# A nanobody interface on a Brachyspira DUF2493 protein

## The starting interface

The starting design is a 122-residue nanobody that sits against helices and adjoining loops of a DUF2493 domain-containing protein from Brachyspira. All structures and binding changes described here are computed predictions, not experimental observations.

Target sequence: MKIMKYLIAGSRDFNNYNLLLQVLSQYKKPDIIIEGGARGADLLGKRFAKDNNIECQEYKANWEKFGKSAGYRRNAEMVNQLNYNDIAFIFWDGKSKGTKHTIDLCNKKNIKTIITYF

Starting nanobody: EVQLVESGGGLVQPGGSLRLSCAASGFTIWIFALAWYRQAPGKGRELVAGILGSGSTKYADSVKGRFTISRDNAKNTLYLQMNSLRPEDTAVYYCAALLGGSGFRASEMQYWGQGTLVTVSS

Numbering is sequential along each chain, not by an antibody scheme. CDR1 supplies most of the contact: Gly26 and Thr28 hydrogen-bond to the target's Ser25–Tyr27 stretch, while Trp30 and Ile31 pack around target Phe48. Ser54 in CDR2 reaches target Asp51, and Leu99 in CDR3 rests on target Leu21 and Gln22. Framework Arg71 lies near another positive charge, target Lys29.

Each variant is made from the template, the best design so far, which is initially the starting nanobody.

## CDR1 and its flanking loops

The first variant changes Phe27 to Leu and Gly53 to Asp. Phe27 only grazes target Ser25 and Gln26, as Gly53 does target Lys29, Asp51 and Asn52. The pair is predicted to bind far more loosely than the template. No reliable pose emerges, though a carboxylate near target Asp51 could be repelled.

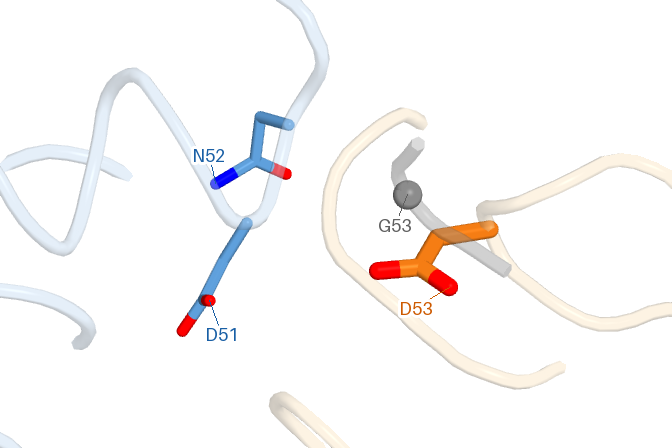
Gly53 to Asp beside target Asp51 and Asn52, with the old side chain gray, the new one orange and target residues blue. Here and below, any dashes link polar atoms that lie close in one sampled model; the text follows the consensus of the predictions, so the two can differ.

Phe27 to Tyr adds a hydroxyl to the ring near target Ser25, while Leu99 to Phe enlarges the residue on target Leu21 and Gln22. Taken together, they appear to strongly disfavor modelled binding. Placement is uncertain, but a rigid ring may fit this helix surface less well than leucine.

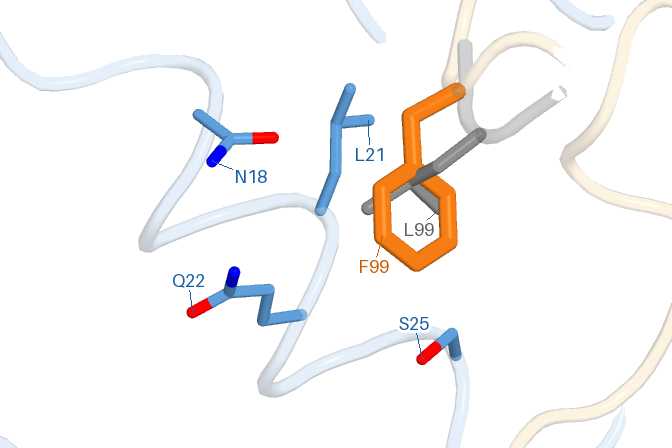
Leu99 to Phe with target Asn18, Leu21, Gln22 and Ser25.

Trp30 to Gln comes with Ile31 to Gln. Trp30 hydrogen-bonds to the target's Tyr27 backbone and lies against its Lys28, Lys29, Pro30, Phe48, Asn52 and Ile54. Ile31 covers target Leu21, Leu24, Ser25 and Phe48. The substitutions sharply reduce predicted affinity. The binding mode is unresolved, plausibly because polar amides cover this largely nonpolar patch poorly.

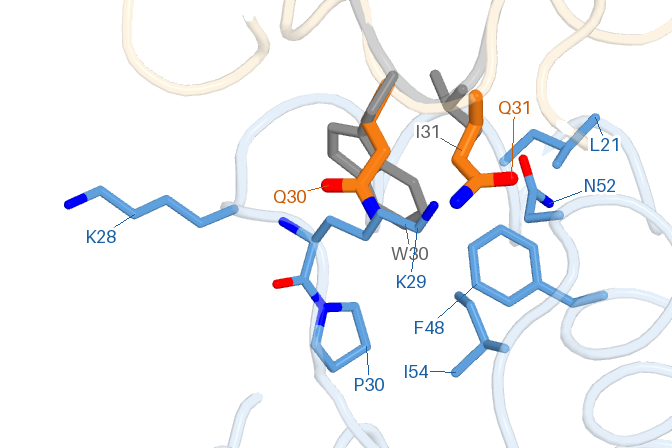
Trp30 to Gln and Ile31 to Gln, overlaid on the template's pose, with target Leu21, Lys28, Lys29 and Phe48.

Gly53 to Ala adds a methyl near target Asp51 and Asn52, and Ser54 to Ile alters the residue whose backbone bonds to that of target Asp51. The prediction is looser binding than the template's. New contacts cannot be assigned, but the CDR2 turn may accommodate the added bulk poorly.

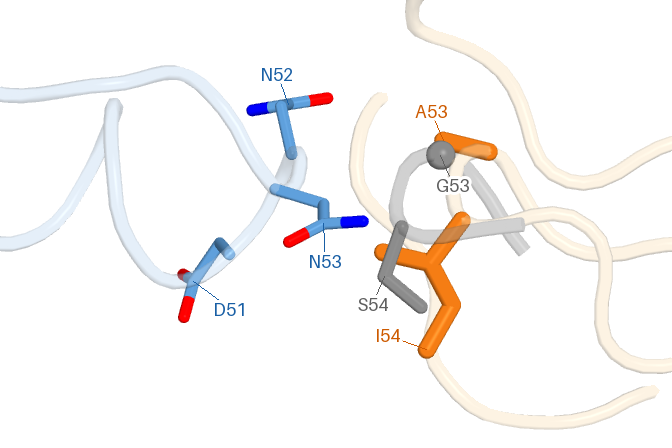
Gly53 to Ala and Ser54 to Ile near target Asp51, Asn52 and Asn53.

Trp30 to Ile and Leu99 to Val shrink the side chains on target Phe48 and Leu21, respectively. In combination, they are expected to disfavor binding heavily. There is no dependable pose. Both replacements are nonpolar, suggesting that reach and shape matter as well as hydrophobicity.

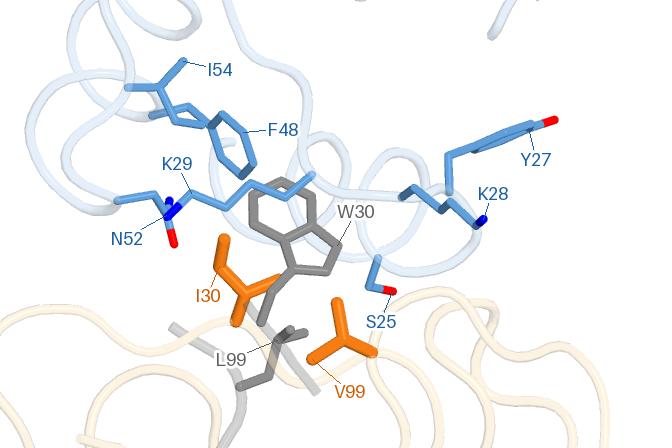
Trp30 to Ile and Leu99 to Val, with target Ser25, Lys28, Lys29 and Phe48.

## The edges near target Ser25 and Asp51

Phe27 to Thr removes the ring skimming target Ser25 and Gln26, and Gly53 to Asp again adds an acid near target Asp51. This variant is predicted to bind much more loosely. Its position is unresolved; the aspartate, the lost ring or both could be responsible.

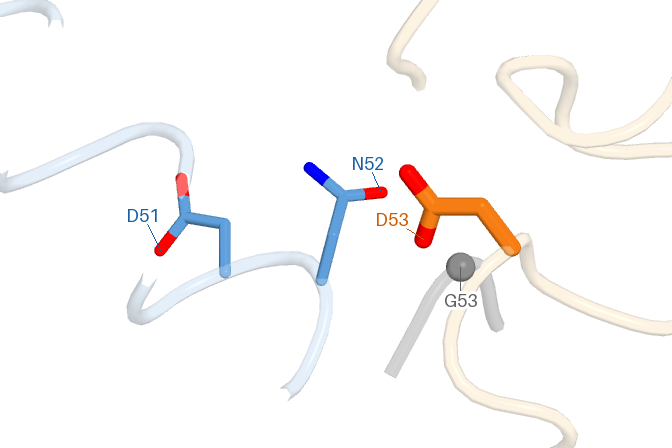
Gly53 to Asp next to target Asp51 and Asn52.

Phe27 to Asn and Gly53 to Leu change the same light contacts, near target Ser25 and Asn52. The substitutions reduce predicted affinity. Asn27 packs against and hydrogen-bonds to target Ser25, and Leu53 meets target Phe48 and Asn52. However, Gly26 and Ser54 lose their backbone bonds to target Gln26 and Asp51, and Trp30 leaves target Ile54. The local gains seem to cost the nanobody its wider fit.

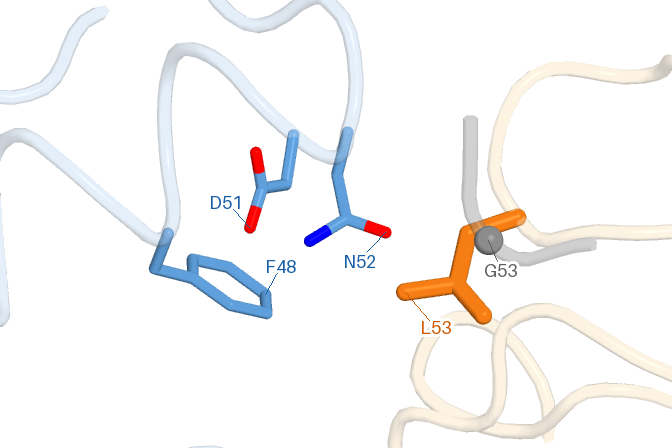
Gly53 to Leu with target Phe48, Asp51 and Asn52.

## The nonpolar patch and its CDR2 border

Ser54 to Thr branches the residue bonded to target Asp51, while Leu99 to Gln makes the one on target Leu21 and Gln22 polar. Jointly, they appear to weigh heavily against modelled binding. No clear pose results, and poorer nonpolar cover of target Leu21 is one possible cause.

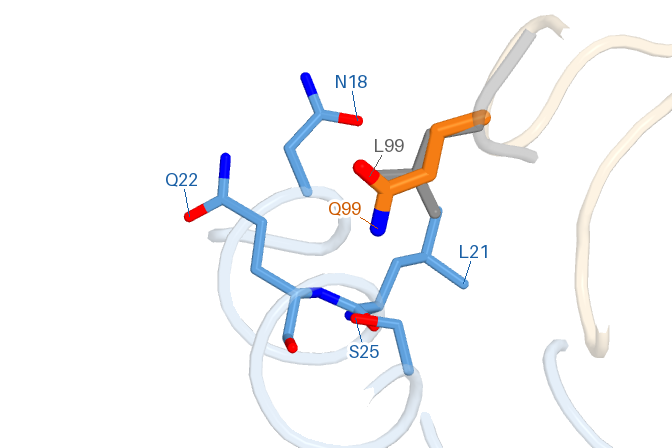
Leu99 to Gln, overlaid on the template's pose, with target Asn18, Leu21, Gln22 and Ser25.

Trp30 to Leu and Ile31 to Met exchange both side chains on target Phe48 for other hydrophobic ones. Computed affinity falls steeply. The contacts are uncertain, but leucine lacks a broad aromatic face, and flexible methionine may pack less firmly than isoleucine.

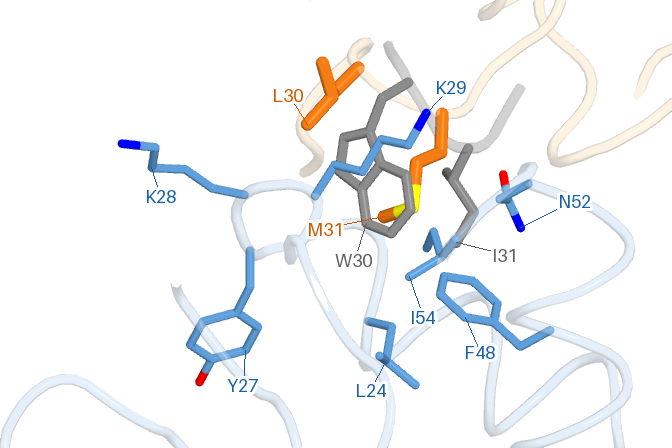
Trp30 to Leu and Ile31 to Met among target Leu24, Lys29, Phe48 and Ile54.

Phe27 to Tyr, beside target Ser25 and Gln26, is paired with Ser54 to His, at the backbone bond to target Asp51. Binding is expected to be far looser than the template's. Without a trustworthy pose, contacts offer no explanation.

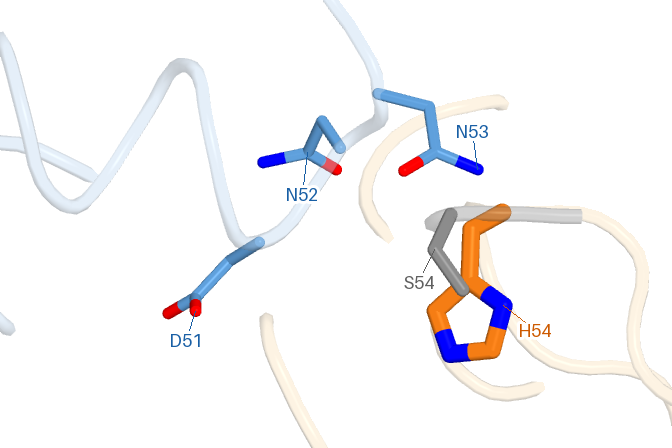
Ser54 to His near target Asp51, Asn52 and Asn53.

Gly53 to Glu and Leu99 to Tyr enlarge the residues that brush target Asp51 and rest on target Leu21, respectively. As a pair, they are predicted to disfavor binding strongly. Placement is unreliable, though charge repulsion at 53 and a poorly fitting ring at 99 would both agree with earlier variants.

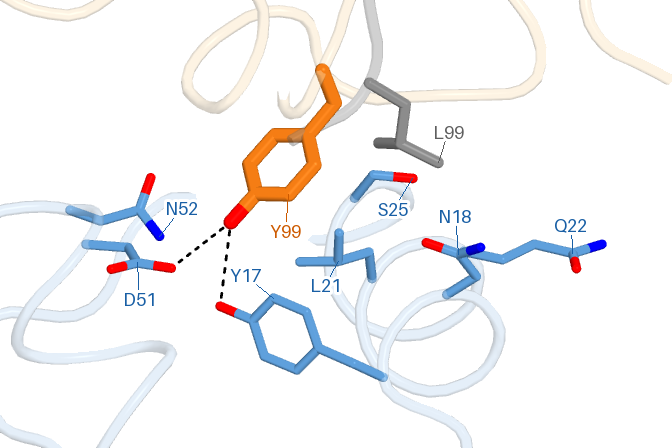
Leu99 to Tyr, with target residues including Tyr17, Asn18, Leu21 and Gln22.

Trp30 to Tyr puts a smaller aromatic between target Lys29 and Phe48, and Ser54 to Asp charges the residue bonded to target Asp51. The substitutions enhance predicted affinity, and both enter the template. Tyr30 keeps the packing against target Lys28, Lys29, Phe48 and Asn52, but gives up target Pro30, Ile54 and the Tyr27 hydrogen bond. Asp54 retains the backbone bond. These contacts do not explain the gain; perhaps tyrosine seats more easily, or aspartate suits the CDR2 turn.

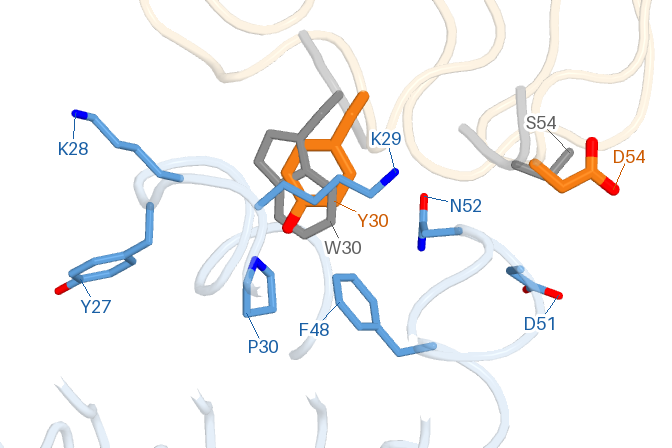
Trp30 to Tyr and Ser54 to Asp, with target Lys28, Lys29, Phe48, Asp51 and Asn52.

## Along the target from Leu21 to Lys29

Thr28 to Met comes with Asp54 to Asn. Thr28 packs against target Ser25 and Tyr27 and hydrogen-bonds to their backbones, while Asp54 bonds to the backbone of target Asp51. The variant is predicted to bind more tightly and becomes the template. Met28 loses the hydroxyl's bonds, but keeps the packing and a backbone-to-backbone bond with target Ser25, and now reaches target Lys28. Asn54 preserves its backbone bond. The longer side chain, the removal of charge near target Asp51, or both may help.

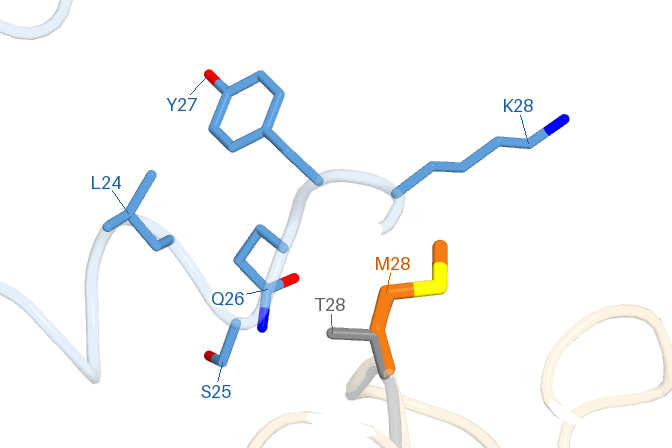
Thr28 to Met along target Leu24, Ser25, Gln26, Tyr27 and Lys28.

Tyr30 to Thr removes the ring lying on target Lys28, Lys29, Phe48 and Asn52, and Gly100 to Met extends a residue that scarcely reaches target Leu21. Together, they appear highly unfavorable for modelled binding. No pose is well defined, as with the other nonaromatic residues at 30, although Met100 may also contribute.

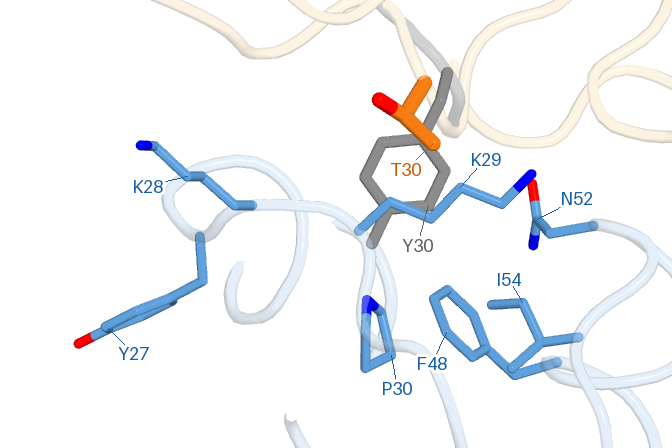
Tyr30 to Thr, overlaid on the template's pose, with target Lys28, Lys29, Phe48 and Asn52.

Tyr30 to Trp restores the original ring at target Phe48, while Leu99 to Ile shifts the branch point of the residue on target Leu21 and Gln22. The substitutions greatly reduce predicted affinity. Trp30 recovers its original contacts and Ile99 keeps leucine's partners, but Met28 leaves target Lys28 and Asn54 loses its bond to target Asp51. Either mutation may shift how the loops sit.

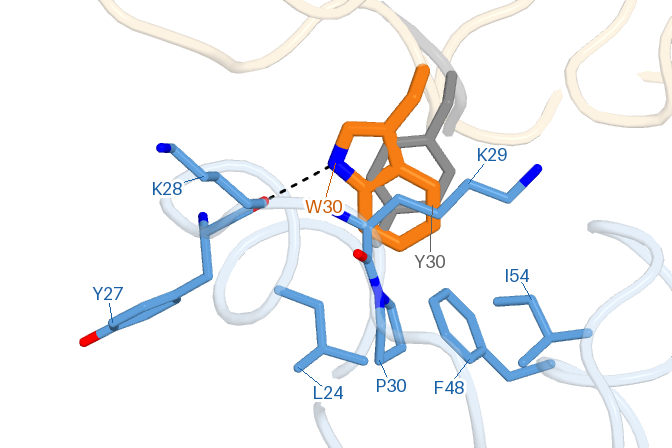
Tyr30 to Trp among target Tyr27, Lys28, Lys29, Pro30, Phe48 and Ile54.

Gly26 to Glu changes the residue whose backbone bonds to target Gln26, and Gly100 to Lys changes the one grazing target Leu21. Predicted binding is far looser than the template's. Glu26 keeps the bond and Lys100 packs against target Leu21, so the contacts leave the loss unexplained. One or both loops may need glycine's backbone freedom.

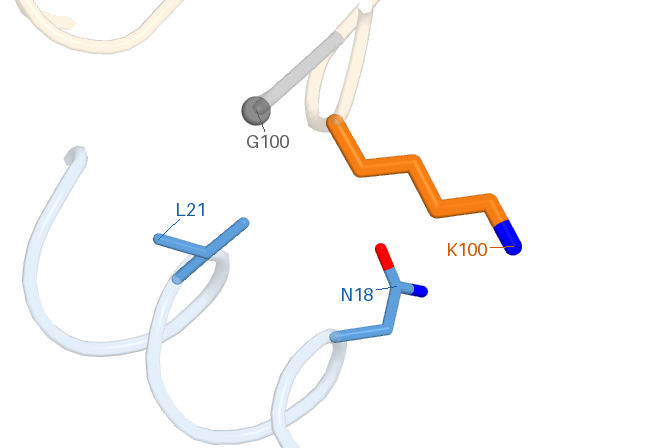
Gly100 to Lys beside target Asn18 and Leu21.

## The whole interface

The best design carries Thr28 to Met, Trp30 to Tyr and Ser54 to Asn. It has a confidently modelled interface and is predicted to bind far better than the start.

Final nanobody: EVQLVESGGGLVQPGGSLRLSCAASGFMIYIFALAWYRQAPGKGRELVAGILGNGSTKYADSVKGRFTISRDNAKNTLYLQMNSLRPEDTAVYYCAALLGGSGFRASEMQYWGQGTLVTVSS

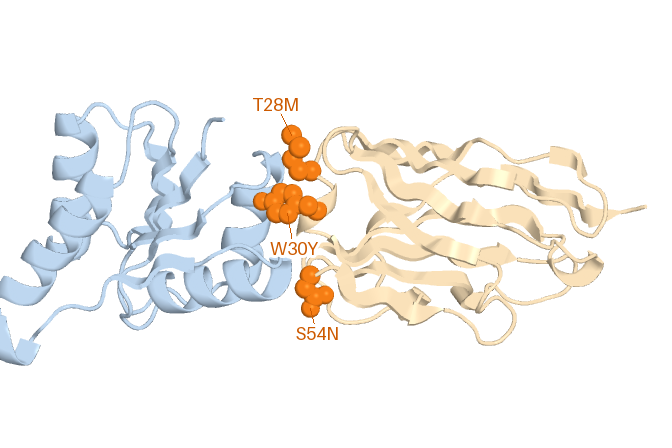
The final complex, with the target pale blue, the nanobody pale orange and side chains that differ from the start as orange spheres.

The predictions favor a binder that covers the target's Leu21, Leu24 and Phe48 patch while keeping backbone hydrogen bonds from binder positions 26, 28 and 54. That means an aromatic at 30, preferably tyrosine in this setting, with isoleucine at 31 and leucine at 99. Methionine at 28 extends the packing to target Lys28, and a small polar residue such as asparagine suits 54.

Because mutations come in pairs, each single-position preference is an inference. The predictions favor keeping the binder's Phe27 and its glycines at 26, 53 and 100, despite their limited contacts. They argue against nonaromatic residues at 30, acids at 53, branched or bulky residues at 54, even conservative changes at 99, and new contacts gained at the expense of the backbone bond to target Asp51.